# Fitting a helical minibinder to an ACT domain protein

A site that mixes exposed β-strands with charged side chains poses a chemical problem: a binder must cover nonpolar surface and find partners for backbone groups, all without stranding a charge. The target here, an ACT domain-containing protein from Spirochaetota, offered such a site to a 92-residue minibinder. All structures and binding outcomes below were computed by a structure prediction model, and none was measured experimentally.

Target sequence: MKIKQTSVALENKEGRLFELTYLLMRNQIDIRSFFVNEAAEFSGVHMILDKPDLALKVLKEKGYFVREVEVFALKADDRPGGLLKVLTVLKENGLNIEYVYGFGEKHEGKAIFVFRISDIDKAIEVIRSGLVESLDHDKVTGSRAASSWELVDTL

Starting binder: MKKKLKKINKKDLEELVNDMYKILKEEFGVDKKFKKDMKKILEKAKEKDGGSSLQKIRDLVELYEEAKENGDEALQEFAVFGMAAKYQKLLD

A model of the two together, with the target as the first chain:
Amino acid sequence: MKIKQTSVALENKEGRLFELTYLLMRNQIDIRSFFVNEAAEFSGVHMILDKPDLALKVLKEKGYFVREVEVFALKADDRPGGLLKVLTVLKENGLNIEYVYGFGEKHEGKAIFVFRISDIDKAIEVIRSGLVESLDHDKVTGSRAASSWELVDTL
Amino acid sequence: MKKKLKKINKKDLEELVNDMYKILKEEFGVDKKFKKDMKKILEKAKEKDGGSSLQKIRDLVELYEEAKENGDEALQEFAVFGMAAKYQKLLD
């Protein structure tokens, strides 16, 4: 359920992102997805990597400010309104989403989105309970309701 | 709200090094060798710009502590990433 995100603090200076990605490439670490939130003088580079433990080791050895952050992923069909339903359920439970980004790969034919949230354990429980109830509603009505979103156990 | 620039004495520098190290160790797992290296870099920065860079870092330390007390993880990340970036700039 919980996924390791590798997060690097990076000065907004020409070549820094290239150096980071080059180091990962040289160590045969694949970037499966990433998100950059950019401030005026610095950025957070957030990545889902195929070899997160190796990445943490080599990045620390090279002097990068790197940490692991727990995130979760949801897979969904492509119907409009599905994301809003997830955001609504989380908001109604007092959960703040820090950011969301696309994974870039499909899982079992569905698009994947990665979520950073304030209380990941509560978020997973809320979504698991809410997703089960939504599926039961679809079954009762006999119609396909809006998009359904599912927790990704493993990537 | 920006505080007036004030001269950072030797005791203030040692406190900044300790506070910054505590945060960076918790967030990034830096070690004691890093702390020693960081102290040297901050000492050089103080001599170069009269403490202006160090005051900016002190402001970020205070922001981090306030954000942590309030449970504001986004602001905590902003502050600690800013600290890391400010330090990286001093390595130029």
């Amino acid at each position: 359920m919980k996924i390791k995100q590798t997060s690097v603090a990076l000065e907004n200076k020409e070549g820094r992102l290239f150096e980071l990605t080059y180091l990962l490439m040289r160590n045969q670490i694949d970037i499966r997805s990433f998100f950059v939130n950019e401030a005026a003088e610095f950025s957070g580079v957030h990545m889902i990597l195929d070899k997160p433990d190796l990445a943490l080791k080599v990045l620390k050895e090279k002097g990068y400010f790197v940490r692991e952050v727990e995130v979760f992923a949801l897979k969904a069909d492509d119907r409009p309104g599905g994301l809003l339903k997830v955001l609504t359920v989380l908001k109604e439970n007092g959960l703040n989403i820090e950011y969301v980004y696309g994974f870039g790969e499909k899982h079992e034919g569905k698009a994947i989105f990665v979520f950073r949230i304030s209380d990941i354990d509560k978020a997973i429980e809320v979504i698991r309970s809410g997703l089960v109830e939504s599926l039961d509603h679809d079954k009762v009505t006999g119609s396909r309701a809006a998009s359904s979103w599912e927790l990704v156990d493993t990537l | 709200m920006k505080k007036k620039l004030k001269k950072i004495n030797k005791k203030d520098l040692e406190e900044l090094v300790n506070d910054m190290y505590k945060i960076l160790k918790e967030e990034f797992g830096v070690d004691k060798k890093f702390k020693k290296d960081m102290k040297k870099i901050l000492e050089k920065a103080k001599e170069k710009d009269g403490g202006s860079s160090l005051q900016k870092i002190r402001d970020l330390v205070e922001l981090y502590e306030e954000a942590k007390e309030n449970g504001d993880e986004a602001l905590q990340e902003f502050a600690v990433f800013g600290m890391a970036a400010k330090y990286q700039k001093l390595l130029d």

The binder's fourth helix lay against the target's strands, while residues from its first and second helices gathered around target F65. Each step applied one or more swaps to the working design, the best so far, and was compared with it.

## Step 1: G29->L/E77->G

Binder G29, in a loop, grazed target K60, and E77, in the fourth helix, formed salt bridges with target R67 and R116. With both swapped, the modelled interaction got weaker. L29 reached target L56, but G77 had no steady partner. The lost charge pairing was a plausible cause, though the swaps were not separated.

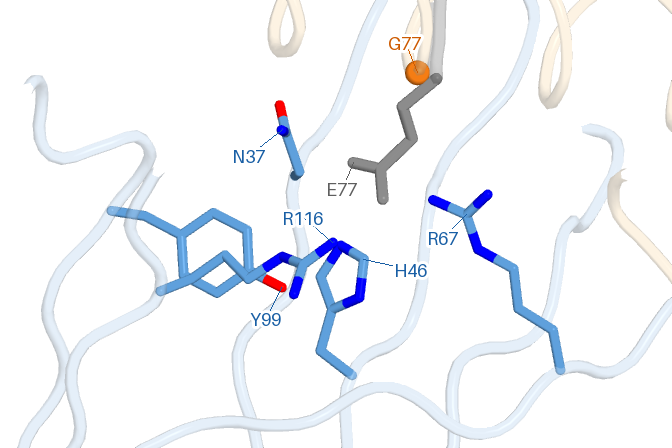
E77->G near target R67 and R116, with the old side chain gray, the new one orange and target residues blue, as in all close-ups. The close-ups each come from a single predicted structure, whose polar contacts are dashed; the discussion ignores those that don't recur across predictions.

## Step 2: E73->H

Binder E73, early in the fourth helix, touched target S118 and sat near the like-charged target E98. Histidine left the modelled interface about as good as before. It only brushed those residues, so any relief from repulsion may have been offset by lost contact.

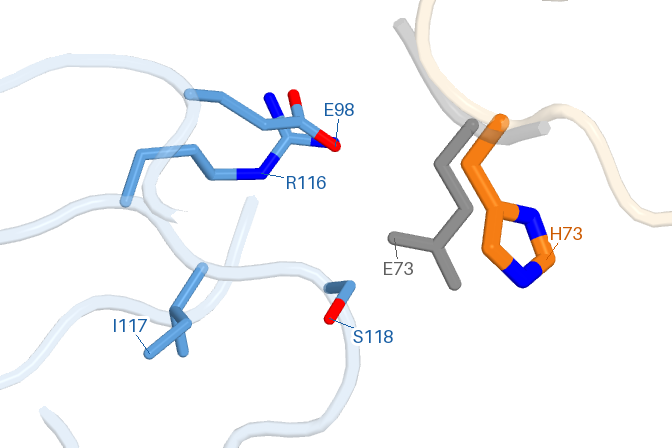
E73->H beside target E98 and S118.

## Step 3: A74->K/F81->M

Both positions lay in the fourth helix: A74 skimmed target E98, and F81 rested against target V8, A9, F42, G44 and H46. The modelled interface deteriorated sharply. No reliable bound arrangement emerged, leaving no contacts to explain the result.

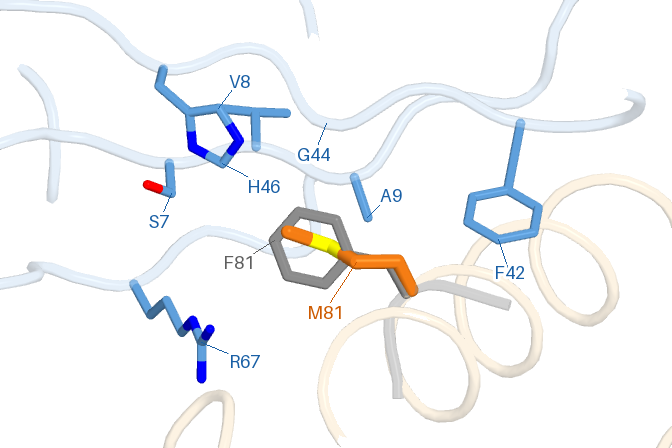
F81->M among target V8, A9, F42, G44 and H46.

## Step 4: F81->M/K89->R

Binder F81 was again taken from its strand patch, while K89, farther along the helix, had only slight contact with target E11. The modelled interaction became much weaker. R89 gained a salt bridge to E11, but M81 no longer reached target G44 or H46, and binder Q88 lost its hydrogen bond to the E11 backbone. A flexible chain may have replaced the flat ring poorly, although methionine was never tested alone.

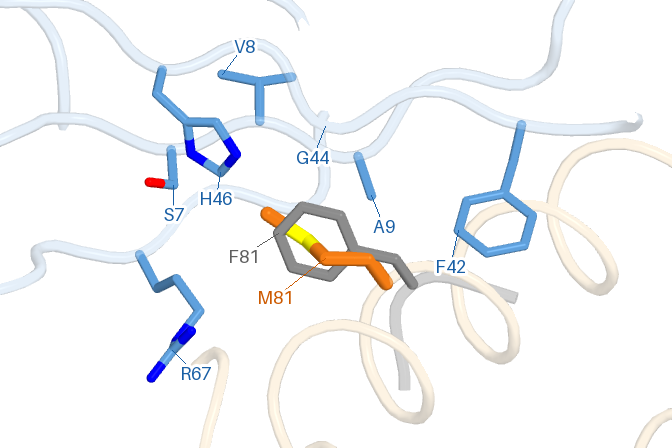
F81->M with target S7, V8, A9 and F42.

## Step 5: G29->N/E77->Y

These swaps replaced the binder's loop glycine near target K60 and the glutamate bridging target R67 and R116. A large deterioration of the modelled interface followed, and the binder could not be placed with confidence. Tyrosine lacked glutamate's charge, but either swap could have contributed.

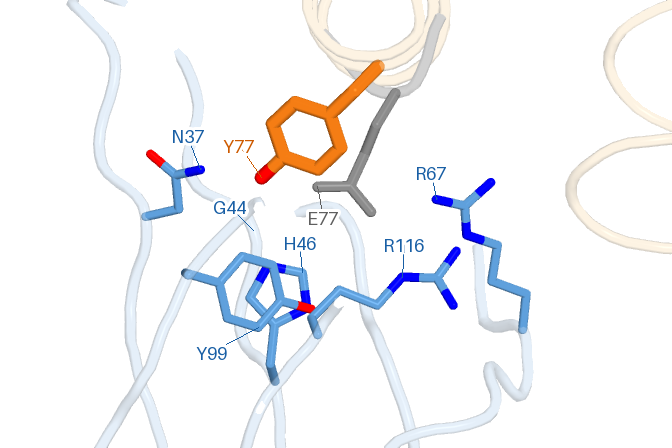
E77->Y near target R67 and R116.

## Step 6: F78->L

Binder F78, in the fourth helix, leaned on target F42. With leucine, the modelled interaction was essentially unchanged. L78 kept that contact, suggesting that an aromatic ring was dispensable here.

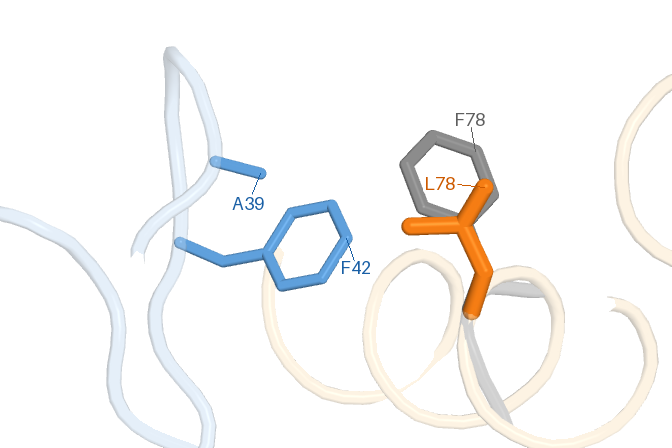
F78->L beside target A39 and F42.

## Step 7: E73->R/F81->H

Binder E73 lay by target E98 and S118, and F81 covered the strand patch. Swapping both made the modelled interaction far weaker. R73 put positive charge near target R116, while H81 retained only target A9 and F42. Repulsion and a smaller, more polar ring were both possible causes.

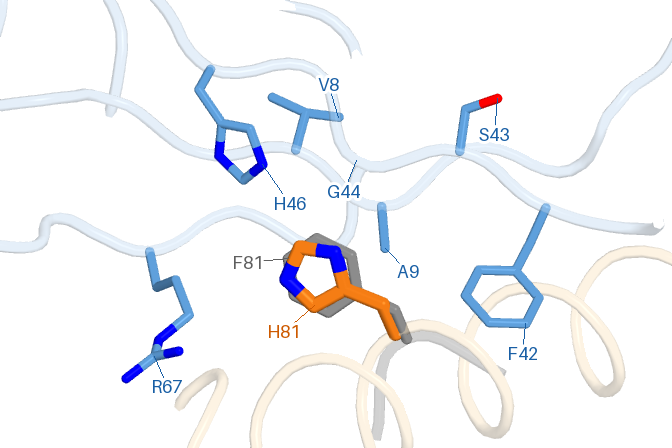
F81->H with target A9, F42, G44 and H46.

## Step 8: F78->Q

Glutamine replaced the binder ring that leaned on target F42. The modelled interface improved, and this became the working design. Q78 made only light contact with F42, so the contacts did not explain the gain. Perhaps the position was exposed enough to suit a polar side chain.

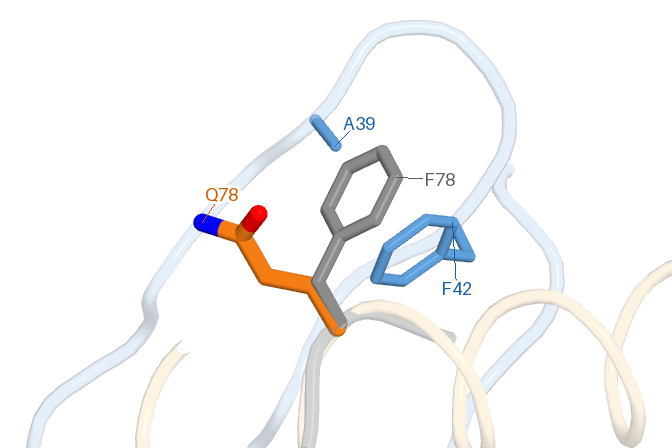
F78->Q beside target A39 and F42.

## Step 9: A74->Q/A84->G

In the working design, binder A74 hydrogen-bonded through backbone to target E98, and A84, also in the fourth helix, met target F65. The modelled interaction weakened greatly. Both new residues made only faint contacts, and binder Q88 lost its contact with F65. Glycine removed a methyl group and may have loosened the helix, but its share of the loss was unknown.

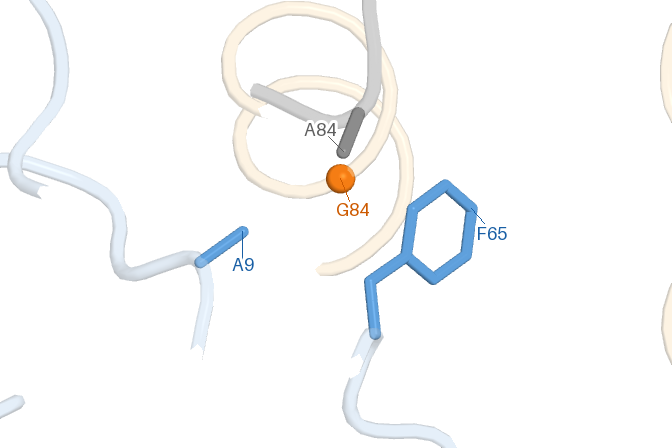
A84->G near target A9 and F65.

## Step 10: E27->M/G82->A

Binder E27, in the first helix, formed a salt bridge with target R67, while G82, in the fourth, scarcely met target F42. The modelled interaction got stronger, and both swaps were carried forward. M27 lay against R67, and A82 against F42. Added nonpolar contact and alanine's preference for helices could each have helped, so neither swap alone earned the credit.

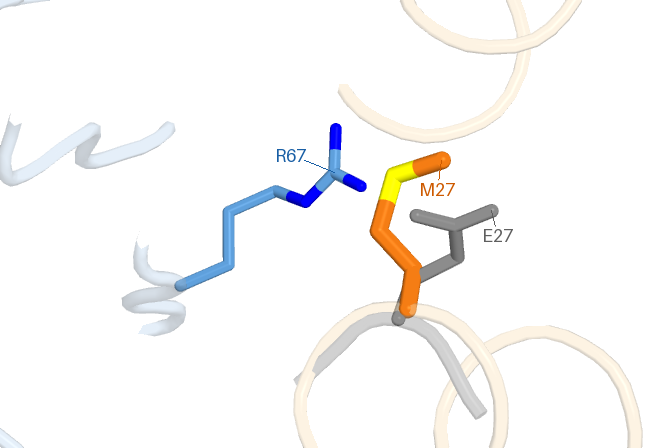
E27->M beside target R67.

## Step 11: A85->I

Binder A85, in the fourth helix, touched target E11 and F42. Isoleucine made no appreciable difference to the modelled interface. It also reached target A9 and L10, but binder Q88 lost its bond to the E11 backbone and binder D92 its salt bridge to target K13. Gains and losses apparently cancelled.

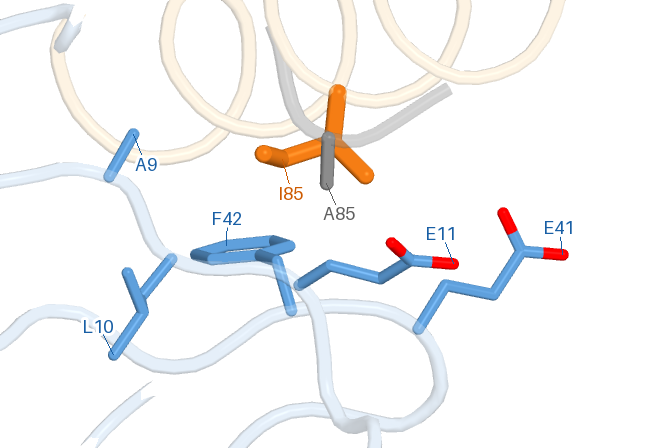
A85->I among target A9, L10, E11 and F42.

## Step 12: E77->A

This swap changed only the binder glutamate paired with target R67 and R116. The modelled interface deteriorated severely. A77 lost the salt bridges and merely grazed target E98. Since alanine suits helices well, the missing carboxylate was the likely cause, consistent with the earlier glycine and tyrosine variants.

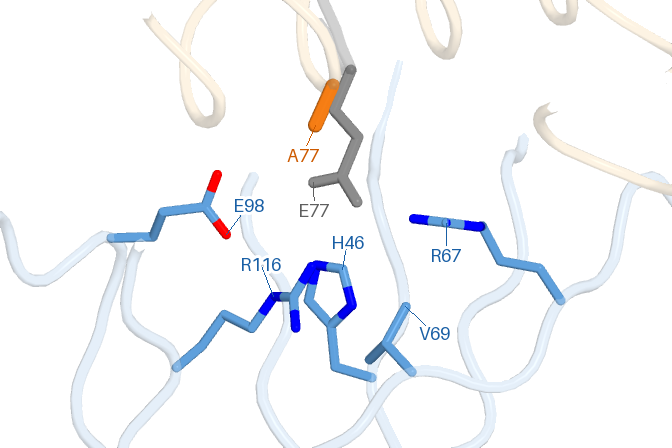
E77->A near target R67, E98 and R116.

## Step 13: A74->Y

Binder A74 was by now only lightly touching target E98. Tyrosine strengthened the modelled interaction and joined the working design. Y74 hydrogen-bonded to target N37 and lay against target E98 and Y99. A broad ring with a polar tip seemed to suit surface that alanine could not reach.

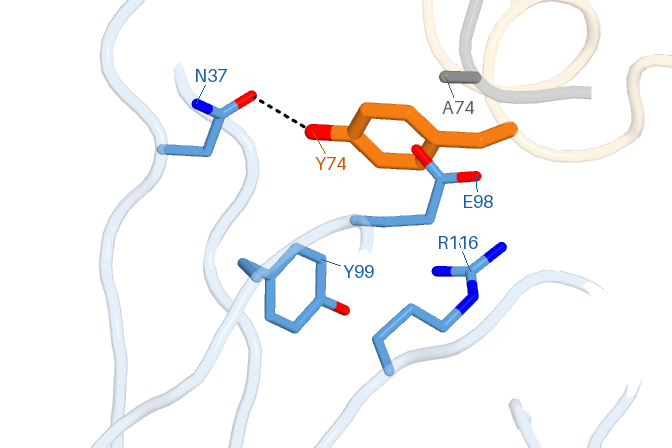
A74->Y with target N37, E98 and Y99.

## Step 14: E73->D

Binder E73 no longer had a steady target partner. With aspartate, the modelled interaction stayed about level. D73 formed salt bridges with target R67 and R116, which perhaps added little because binder E77 already paired with them.

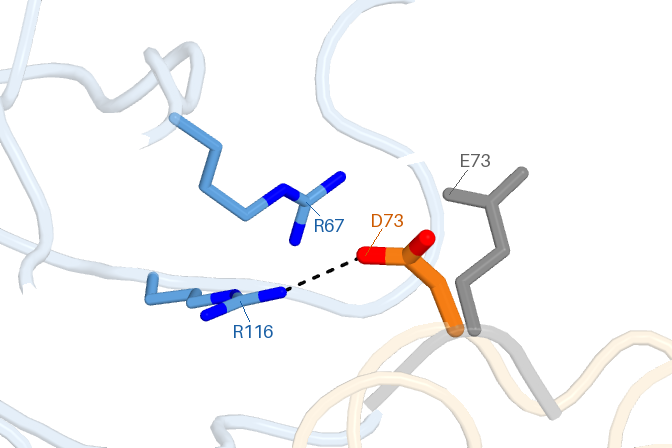
E73->D near target R67 and R116.

## Step 15: A85->I

Binder A85 still touched target E11 and F42 when this swap was tried with Y74 present. The modelled interface neither improved nor deteriorated noticeably. I85 contacted target A9, L10, E11 and S43, while binder Q88 lost its hold on E11, suggesting the same trade as before.

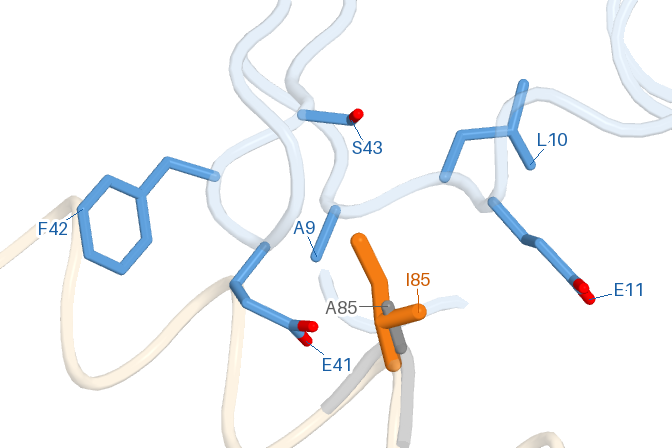
A85->I among target A9, L10, E11 and S43.

## Step 16: A82->N

Binder A82 rested against target F42. The modelled interaction held steady with asparagine. N82 kept the contact and gained no hydrogen bond to the target, so its amide apparently offered nothing extra.

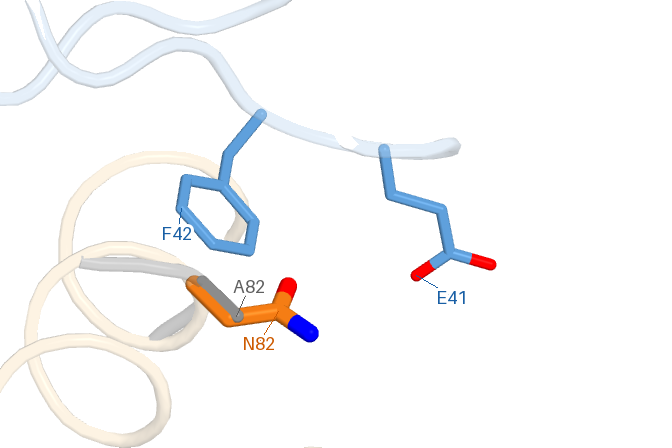
A82->N beside target E41 and F42.

## Step 17: F81->D

Binder F81 now spanned target S7, V8, A9, F42, G44 and R67. Aspartate left the modelled interaction much weaker. D81 gained a salt bridge to R67 and still touched A9 and F42, but lost the rest of the patch. Reduced coverage, probably with a cost for shielding a charge from water, fitted the losses seen in the methionine and histidine variants.

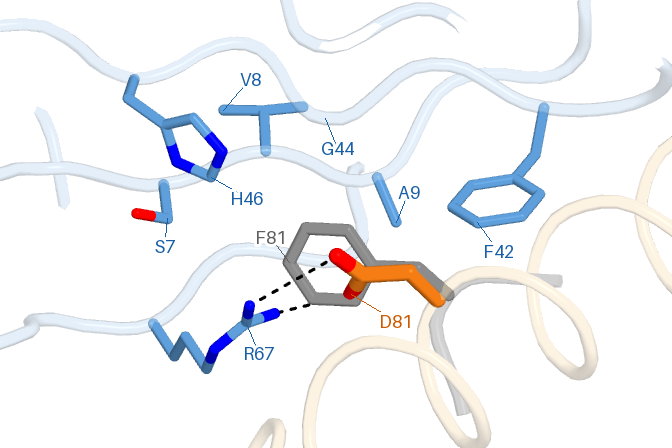
F81->D with target A9, F42 and R67.

## Step 18: Q55->S/A85->I

Binder Q55, in the third helix, had no steady target contact, and A85 met target E11 and F42. The modelled interface remained comparable. S55 also stayed clear of the target. I85 spread over target A9, L10, E11, F42 and S43, but binder Q88 lost its bonds to the A9 and E11 backbone, again suggesting that bulk displaced polar contacts.

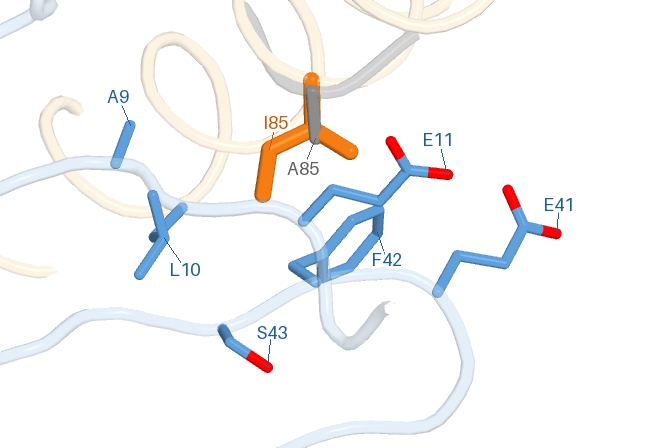
A85->I among target A9, L10, E11, F42 and S43.

## The final design

The best design came from step 13 and carried E27->M/A74->Y/F78->Q/G82->A. Its modelled interaction was far stronger than the starting binder's, and its interface was predicted with confidence.

Final binder: MKKKLKKINKKDLEELVNDMYKILKEMFGVDKKFKKDMKKILEKAKEKDGGSSLQKIRDLVELYEEAKENGDEYLQEQAVFAMAAKYQKLLD

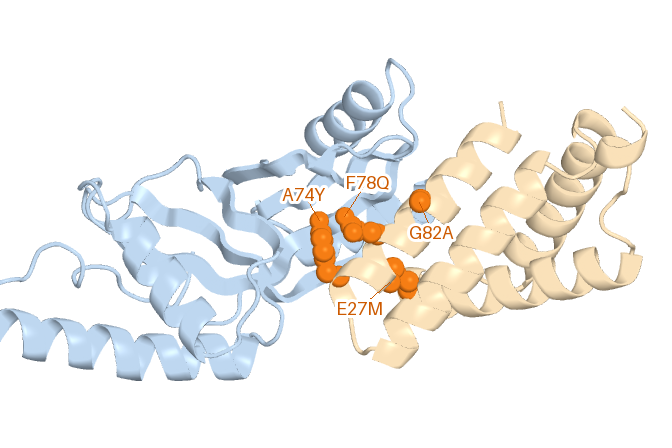
The final complex, with the target pale blue, the binder pale orange and side chains that differ from the start as orange spheres.

## What this target wants from a binder

The predictions favored a helix carrying phenylalanine at binder position 81 to cover the strand patch, glutamate at 77 to pair with target R67 and R116, and tyrosine at 74 to reach target N37, E98 and Y99. Glutamine was preferred to the hydrophobic residues tried at 78, and M27 and A82 were favored as a pair.

Binder F28, F34, A84 and Y87 surrounded target F65, Q88 bonded to the backbone of target A9 and E11, and K86 and D92 supplied salt bridges, though none was tested alone. Alanine sufficed at binder position 85, where isoleucine repeatedly cost Q88 hydrogen bonding for no predicted gain.

The predictions argued most clearly against removing the charge at binder position 77 or giving up the phenyl ring at 81. Less certainly, they discouraged glycine at 84 and positive charge at 73. Throughout, a new salt bridge was no guarantee of stronger predicted binding.